Q: A methionine on a target helix sits in the middle of this binding site. The target is a BRCT domain-containing protein from Bacillota, possibly just one domain of it, and the binder is a 63-residue minibinder.

The target sequence is: MLLDNELKIDVASDATKIVMKRIIGARSISELRSYLKSIGLEELTPEIDNFQPNGDIYVLGDLSIKDNIVYQIFKDLSIDVNRVKIVKGYNEFKTYNFNRFQYDTSVRLIFAGPIPHSTKDKGEYSSVIARMEREEGFPKIVRLGTEGSLKITKTNLKDAIIKEIESNYLDTN

The starting design is: SKLQKKLDKAEAKQLAENEEIMKQLREADKAGDEKRLKKVMEKHAKHLKNMIEVFVDIVVQMH

This is the structural model for those sequences.
């Protein structure tokens, strides 16, 4: 006998409640991932966040605003400014080892702005940022500006920090 | 806790939405309205996916 609609509806109702209870009742992230995988929902498994919640926050790129303004923005949003690391300047960027971020769990977040003083290096820098976003082990990357026109402004930095605080990715003091 | 209150609210909301969808499914089935039944089944599938995503997110935050 094929399934009739009444049986399908009854089973769907019961199954919904069971799945909900199993997800809510998971005792660890590992248990939650295992359960979701077991019912064919691996695509919904949570990513494991290995990066320290109080880790460093990097601001990479050519600043249209002064360093002290960057620090003040973080301070005004109740983020410990000692976590904030600014990497700027053409010479620093040309030799910067961006691989240093890979598997460095002491880095919580990277804000990516434009490369300093050179549009000719945009392709290489864009490739590096895309690689950091794509490859395993890098902390969260947040691009400031648009994909084709990165820019660090007082407004876009502030808005990006607020977004990360509201999502609980960054904790305030 | 604030996360526990958020979870309790989400659970109540999702249960209520699920019961409304089940009611609609039963009504469409009783009426023999196969077009409506299919449409509400699609609505249920979207509801389930959203429910799972919501609870996974809250549970991850609690741990």
């Amino acid at each position: 006998m094929l399934l009739d609609n009444e049986l399908k509806i009854d089973v769907a109702s019961d199954a919904t409640k069971i799945v909900m209870k199993r997800i809510i009742g998971a005792r660890s992230i590992s248990e939650l991932r295992s359960y979701l995988k077991s019912i064919g929902l691996e695509e919904l498994t949570p990513e494991i966040d290995n990066f320290q919640p109080n880790g460093d926050i990097y601001v990479l790129g050519d600043l249209s605003i002064k360093d002290n303004i960057v620090y003040q923005i973080f301070k005004d949003l109740s983020i410990d400014v000692n976590r904030v690391k600014i990497v700027k300047g053409y010479n620093e960027f040309k030799t910067y080892n961006f691989n240093r971020f890979q598997y460095d769990t002491s880095v919580r977040l990277i804000f990516a702005g434009p490369i300093p003083h050179s549009t000719k290096d945009k392709g290489e820098y864009s490739s590096v940022i895309a690689r950091m976003e794509r490859e395993e082990g890098f902390p969260k990357i947040v691009r400031l500006g648009t994909e084709g026109s990165l820019k660090i402004t007082k407004t876009n930095l502030k808005d990006a920090i607020i977004k990360e605080i509201e999502s609980n990715y960054l904790d305030t003091n | 806790s604030k996360l526990q209150k958020k979870l309790d609210k989400a659970e109540a909301k999702q249960l209520a939405e699920n019961e409304e969808i089940m009611k609609q499914l039963r009504e469409a089935d009783k009426a023999g309205d196969e077009k409506r039944l299919k449409k509400v089944m699609e609505k249920h599938a979207k509801h389930l996916k959203n429910m799972i995503e919501v609870f996974v997110d809250i549970v991850v935050q609690m741990h």

How do they meet?

A: That methionine, target Met20, touches both binder helices. The first runs along the target from Ile24 to Asn5, while the second also reaches target Leu32 and Leu44. All structures and outcomes here are computed, and none is confirmed by experiment. Each variant is built on, and compared with, the best design so far.

Q: What does changing binder leucine 25 to alanine do?

A: It is predicted to be beneficial and is carried forward. Alanine still touches target Ile9, while binder Glu34, Leu37 and His44 gain contacts with target Asn5, Ile9 and Ala12, respectively. The smaller side chain may let the second helix settle closer.

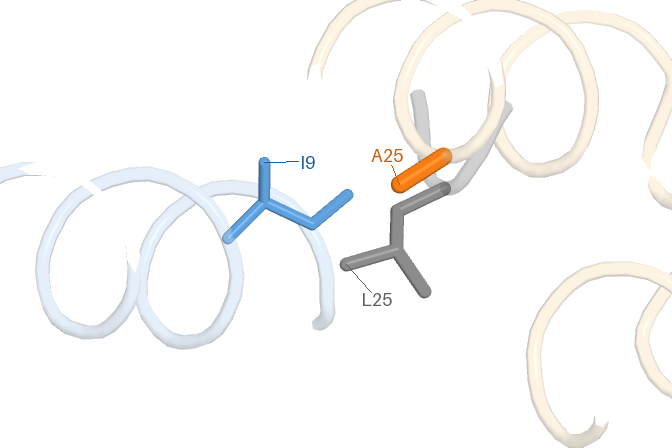
Leucine 25 to alanine beside target Ile9, with the old side chain gray, the new one orange and target residues blue. Only one of the repeated predictions is pictured each time, with dashes for its possible hydrogen bonds; the text follows the consensus of the predictions, so the two can differ.

Q: And aspartate 29 to asparagine?

A: The prediction is neutral, so aspartate stays. Asparagine keeps the hydrogen bond to target Asn5, adds one to target Glu6 and touches target Ile9, without an evident payoff.

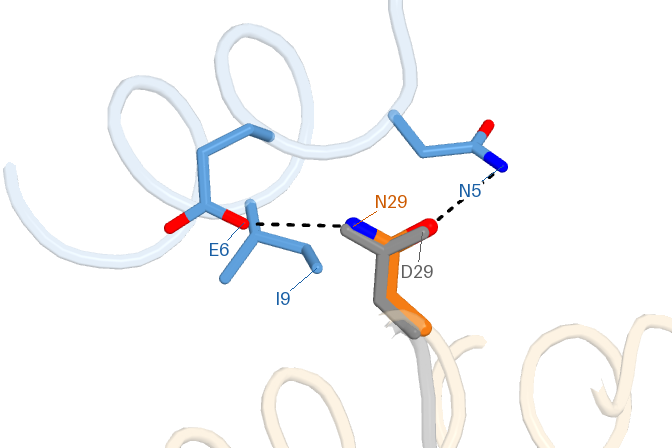
Aspartate 29 to asparagine, with target Asn5, Glu6 and Ile9.

Q: What about methionine 22 to phenylalanine with methionine 51 to serine?

A: The pair comes out level in the prediction and is set aside. Phenylalanine touches target Ala12 as well as Ser13, but serine gives up methionine's contacts with target Thr16 and Met20. A gain may be offsetting a loss.

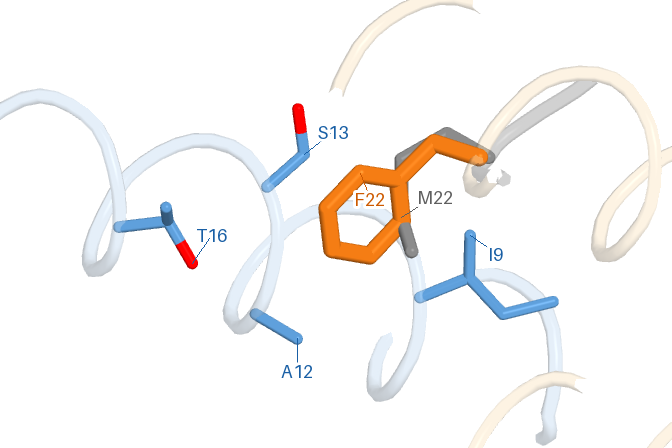
Methionine 22 to phenylalanine, with target Ile9, Ala12, Ser13 and Thr16.

Q: How do alanine 31 to serine and histidine 63 to glutamine fare?

A: They are expected to make little difference, and neither is kept. Binder position 31 has no lasting contact with the target in either form, and glutamine rests against target Ile29 as histidine does.

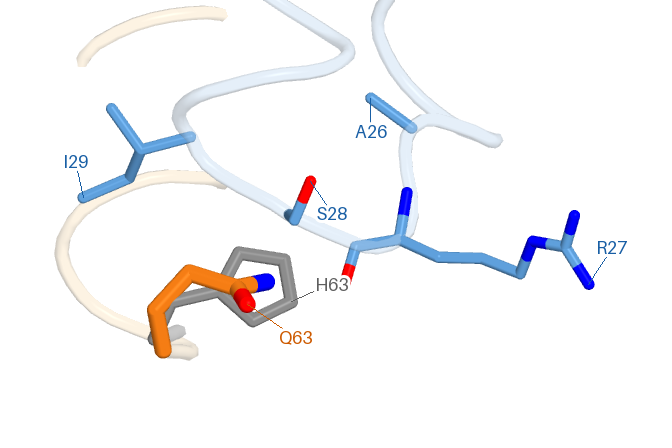
Histidine 63 to glutamine, with target Ala26, Arg27, Ser28 and Ile29.

Q: What of methionine 22 to isoleucine with phenylalanine 55 to leucine?

A: Together they are predicted to strengthen binding, and both are kept. Where methionine touches only target Ser13, the branched isoleucine also meets Ile9 and Ala12. Leucine retains phenylalanine's contacts with target Met20 and Ile24, and binder His63 gains a hydrogen bond to the backbone of target Ala26. These aliphatic shapes may fit the target helix more snugly, though neither substitution can be credited alone.

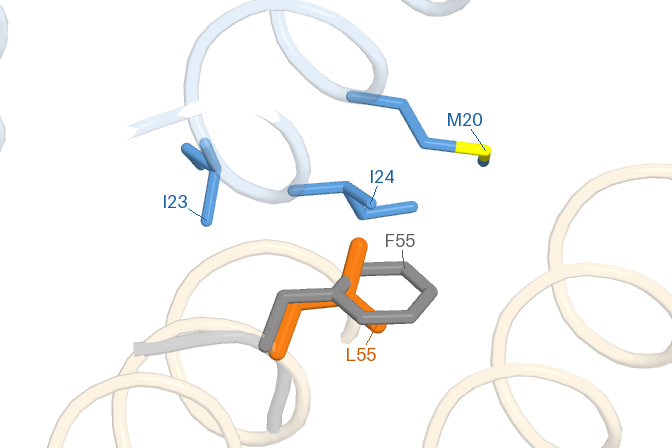
Phenylalanine 55 to leucine, with target Met20, Ile23 and Ile24.

Q: And aspartate 29 to leucine with leucine 37 to threonine?

A: This variant is predicted to be neutral and is dropped. Binder Leu29 lies against target Asn5, Glu6 and Ile9, but binder Thr37 only grazes Ile9, and the hydrogen bonds from binder positions 29 and 34 to target Asn5 disappear. The new packing may just cover those losses.

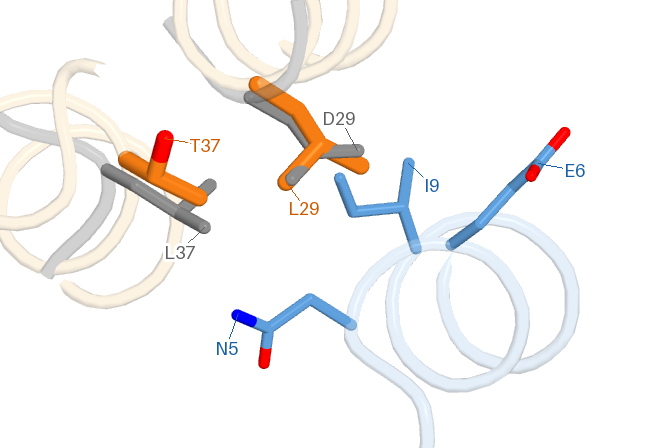
Aspartate 29 to leucine and leucine 37 to threonine, with target Asn5, Glu6 and Ile9.

Q: What happens with leucine 7 to isoleucine and leucine 55 to tryptophan?

A: They are expected to hurt, so both leucines stay. Isoleucine hardly reaches target Ile24, which leucine sits against. Tryptophan keeps target Ile24 but loses Met20. Poorer coverage of this hydrophobic patch is a plausible cause, and either substitution could be responsible.

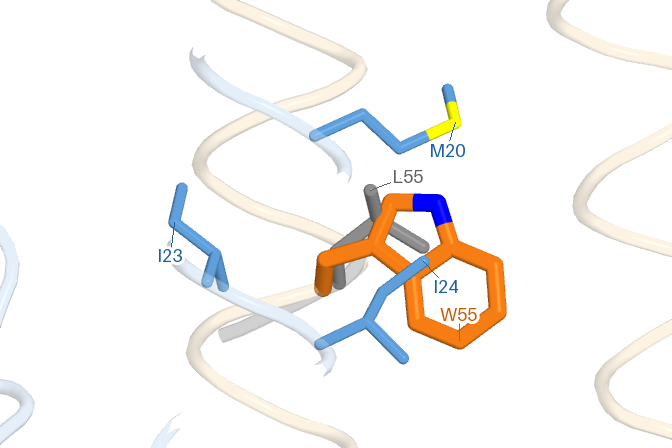
Leucine 55 to tryptophan, with target Met20, Ile23 and Ile24.

Q: How about leucine 7 to tryptophan with isoleucine 22 to histidine?

A: This pair comes out behind in the prediction and is discarded. Tryptophan still touches target Ile24. Histidine hydrogen-bonds to target Asp10 but loses Ala12, and binder His63 lets go of target Ala26 and Arg27. A polar ring may suit position 22 less than isoleucine does, though the tryptophan could also contribute.

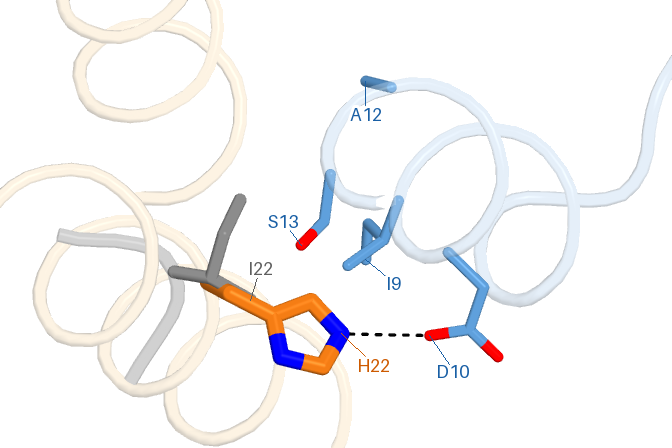
Isoleucine 22 to histidine, with target Ile9, Asp10, Ala12 and Ser13.

Q: What do aspartate 29 to threonine and glutamate 34 to tyrosine do?

A: Predicted binding is about the same, and neither is adopted. Both original side chains hydrogen-bond to target Asn5, whereas threonine touches target Glu6 and tyrosine merely brushes Asn5. Either those bonds matter little, or a new salt bridge between binder Arg26 and target Glu6 may compensate.

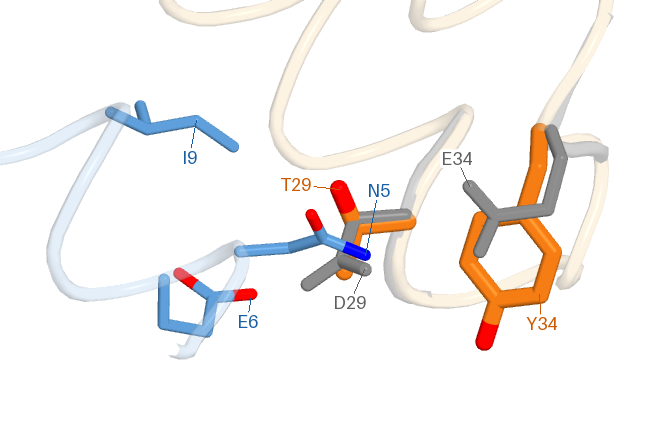
Aspartate 29 to threonine and glutamate 34 to tyrosine, with the old binder overlaid on the new pose near target Asn5, Glu6 and Ile9.

Q: And alanine 25 to glutamate with glutamate 53 to valine?

A: The combination is predicted to weaken binding and is left out. Binder position 25 still touches target Ile9, and position 53 skims target Leu44 either way. However, binder Leu37 loses target Ile9, and binder His44 loses target Ala12 and Thr16. This resembles the arrangement with leucine at 25, suggesting that a longer side chain props the second helix away, although valine's effect is not separated.

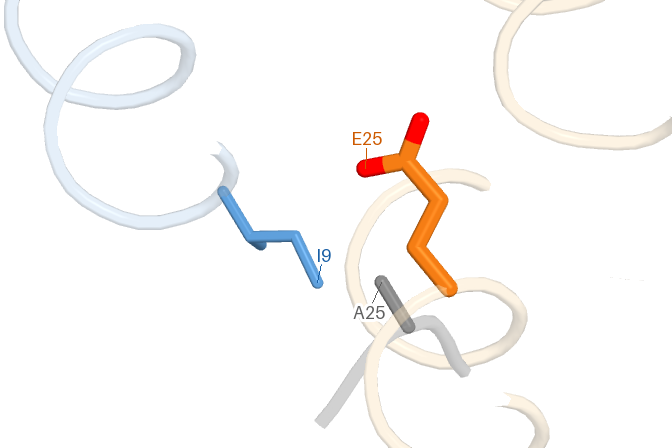
Alanine 25 to glutamate, with target Ile9.

Q: What about lysine 49 to methionine with valine 60 to isoleucine?

A: This variant is expected to be a stronger binder and becomes the best design so far. Lysine has no consistent partner, while methionine reaches target Leu41. Isoleucine exchanges valine's contact with target Pro46 for Ile29 and Thr45, and binder Val56 picks up target Leu36 and Leu44. Together they seem to seat the second helix more fully on a nonpolar surface.

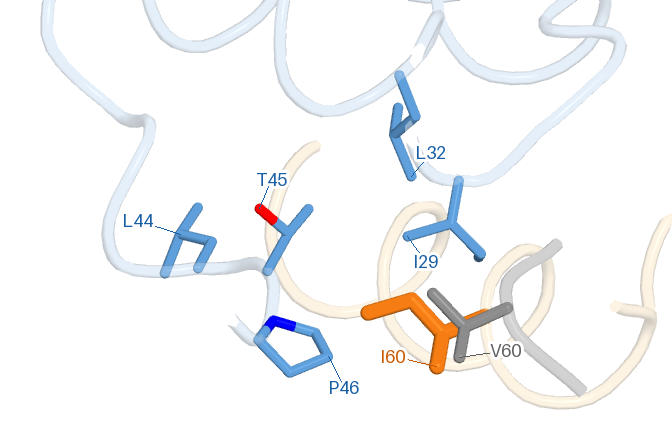
Valine 60 to isoleucine, with target Ile29, Leu32, Leu44, Thr45 and Pro46.

Q: How do glutamate 17 to glutamine and lysine 23 to glutamine fare?

A: They are predicted to be neutral and are not retained. Neither position engages the target steadily, before or after. A salt bridge appears between binder Glu19 and target Lys17, with no apparent benefit.

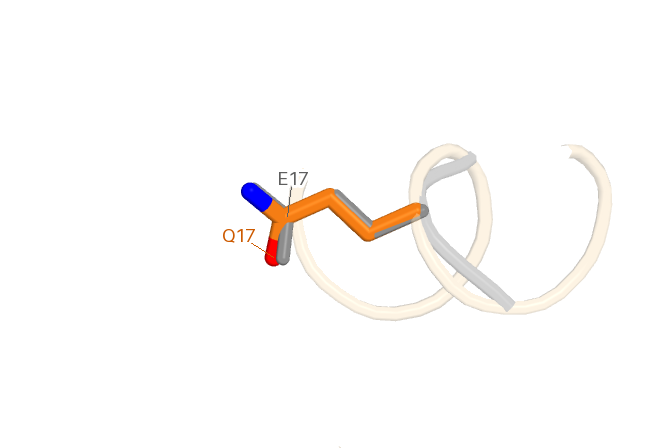
Glutamate 17 to glutamine, with no target residue near enough to draw.

Q: And isoleucine 52 to methionine with valine 56 to tryptophan?

A: They come out far behind in the prediction, and neither is kept. Methionine preserves isoleucine's contacts with target Val19, Ile23 and Leu41 and adds Leu44. Valine nestles among target Ile23, Leu32, Leu36 and Leu44, but tryptophan holds only Leu32 of these and reaches target Thr45 and Ile48 instead. Its large ring probably cannot fit that hydrophobic pocket, although the methionine may share the blame.

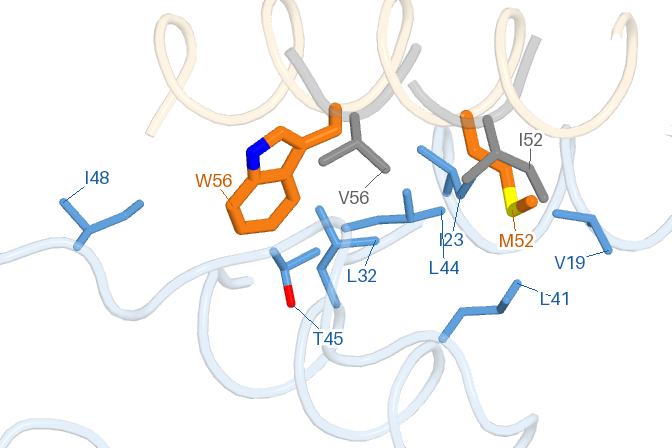
Valine 56 to tryptophan and isoleucine 52 to methionine, with target Val19, Ile23, Leu32, Leu41, Leu44, Thr45 and Ile48.

Q: What of arginine 26 to tryptophan with methionine 41 to glutamate?

A: The prediction shows little change, so the originals remain. Tryptophan lies across target Glu6, Ile9 and Asp10 but forfeits arginine's salt bridge to Asp10. Glutamate trades methionine's contact with target Ile9 for a salt bridge to target Lys8. These exchanges may cancel.

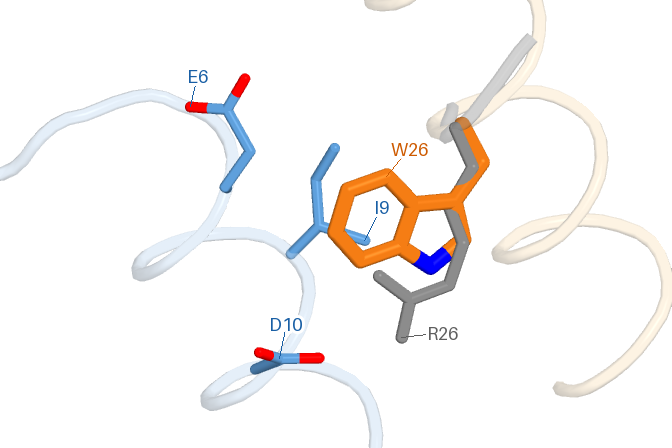
Arginine 26 to tryptophan, with target Glu6, Ile9 and Asp10.

Q: What does arginine 26 to glutamine do on its own?

A: It is predicted to be neutral, and arginine stays. Glutamine loses the salt bridge to target Asp10 and only skims target Ile9. That charge pair seems to contribute little, as is common where water competes for the charged groups.

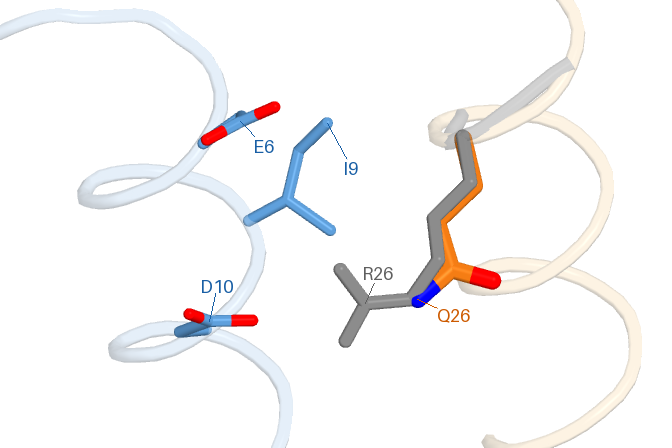
Arginine 26 to glutamine, with target Glu6, Ile9 and Asp10.

Q: How about leucine 15 to valine?

A: Expected binding is essentially unchanged, so leucine remains. Both side chains rest on target Met20, and the shorter one apparently supplies enough nonpolar contact.

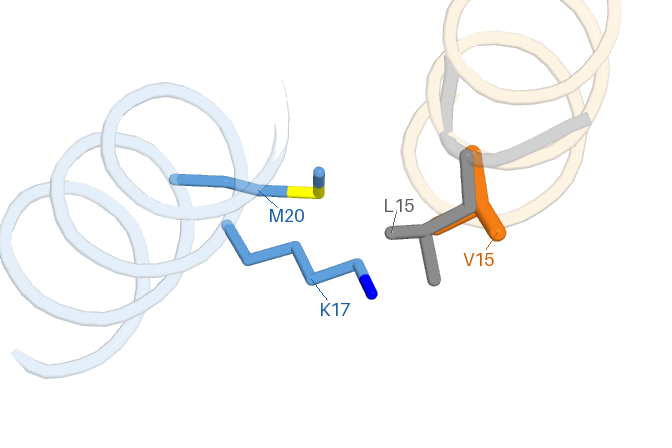
Leucine 15 to valine, with target Lys17 and Met20.

Q: And glutamine 14 to tyrosine?

A: This substitution is expected to help and is carried forward. Glutamine and tyrosine both merely graze target Met20, so the contacts do not explain the gain.

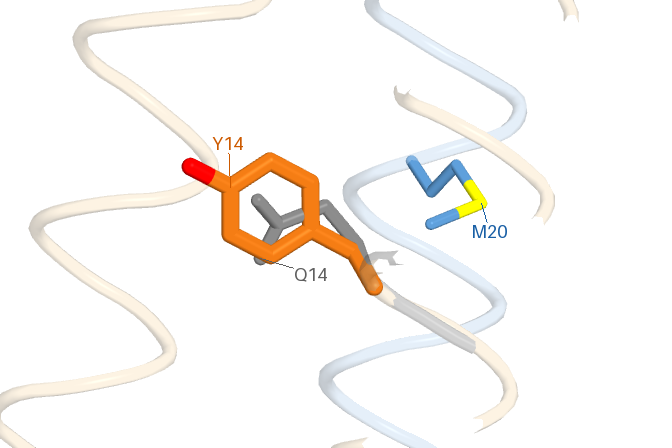
Glutamine 14 to tyrosine, with target Met20.

Q: What happens with glutamate 11 to threonine?

A: It comes out even in the prediction and is not adopted. Threonine touches target Met20 and Ile24 as glutamate does, though binder Leu55 slips off target Ile24. Both partners are nonpolar, which may be why the charge is dispensable.

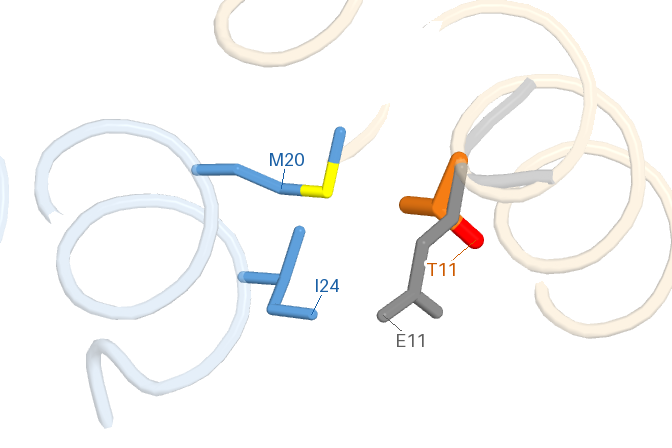
Glutamate 11 to threonine, with target Met20 and Ile24.

Q: What about glutamate 53 to tryptophan?

A: It is predicted to be deleterious, so glutamate stays. Either side chain lies against target Leu44. The added bulk gains no new partner, and the contacts offer no clear reason for the decline.

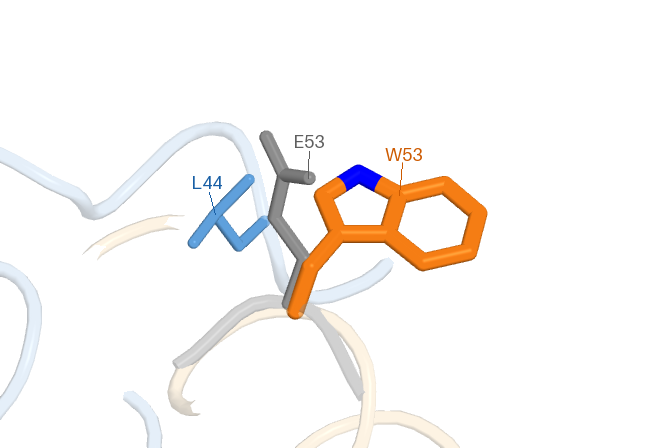
Glutamate 53 to tryptophan, with target Leu44.

Q: Which design ranks highest overall?

A: The one combining glutamine 14 to tyrosine, methionine 22 to isoleucine, leucine 25 to alanine, lysine 49 to methionine, phenylalanine 55 to leucine and valine 60 to isoleucine. It comes out far ahead of the start in the prediction, and its interface is modelled with confidence.

Its sequence is: SKLQKKLDKAEAKYLAENEEIIKQAREADKAGDEKRLKKVMEKHAKHLMNMIEVLVDIVIQMH

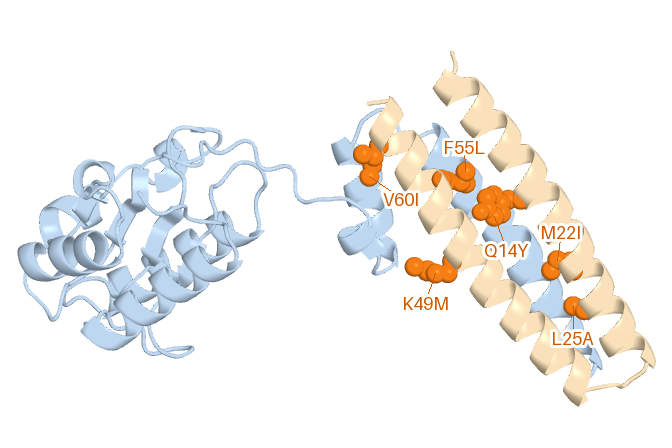
The whole final complex, with the target pale blue, the binder pale orange and the side chains that differ from the start as orange spheres.

Q: So what does this target want from a binder?

A: The predictions favor nonpolar side chains sized to fit three neighboring patches. Near target Ile9 and Ala12, they favor a small alanine at binder position 25 and isoleucine at 22. Over target Met20 and Ile24, they favor leucines at binder positions 7 and 55, with tyrosine nearby at 14. On the surface formed by target Val19, Ile23, Ile29, Leu32, Leu36, Leu41 and Leu44, they favor binder Met49, Ile52, Val56 and Ile60. Of these preferences, only Ala25 and Tyr14 rest on single substitutions, and the rest are inferred from pairs.

The polar contacts from binder positions 26, 29 and 34 appear replaceable, and positions 11 and 15 accept shorter side chains. The predictions argue against tryptophan at binder position 53. With the same caution about pairs, they also disfavor glutamate at 25, histidine at 22 and tryptophan at 7 or 55, and above all tryptophan at 56 together with methionine at 52.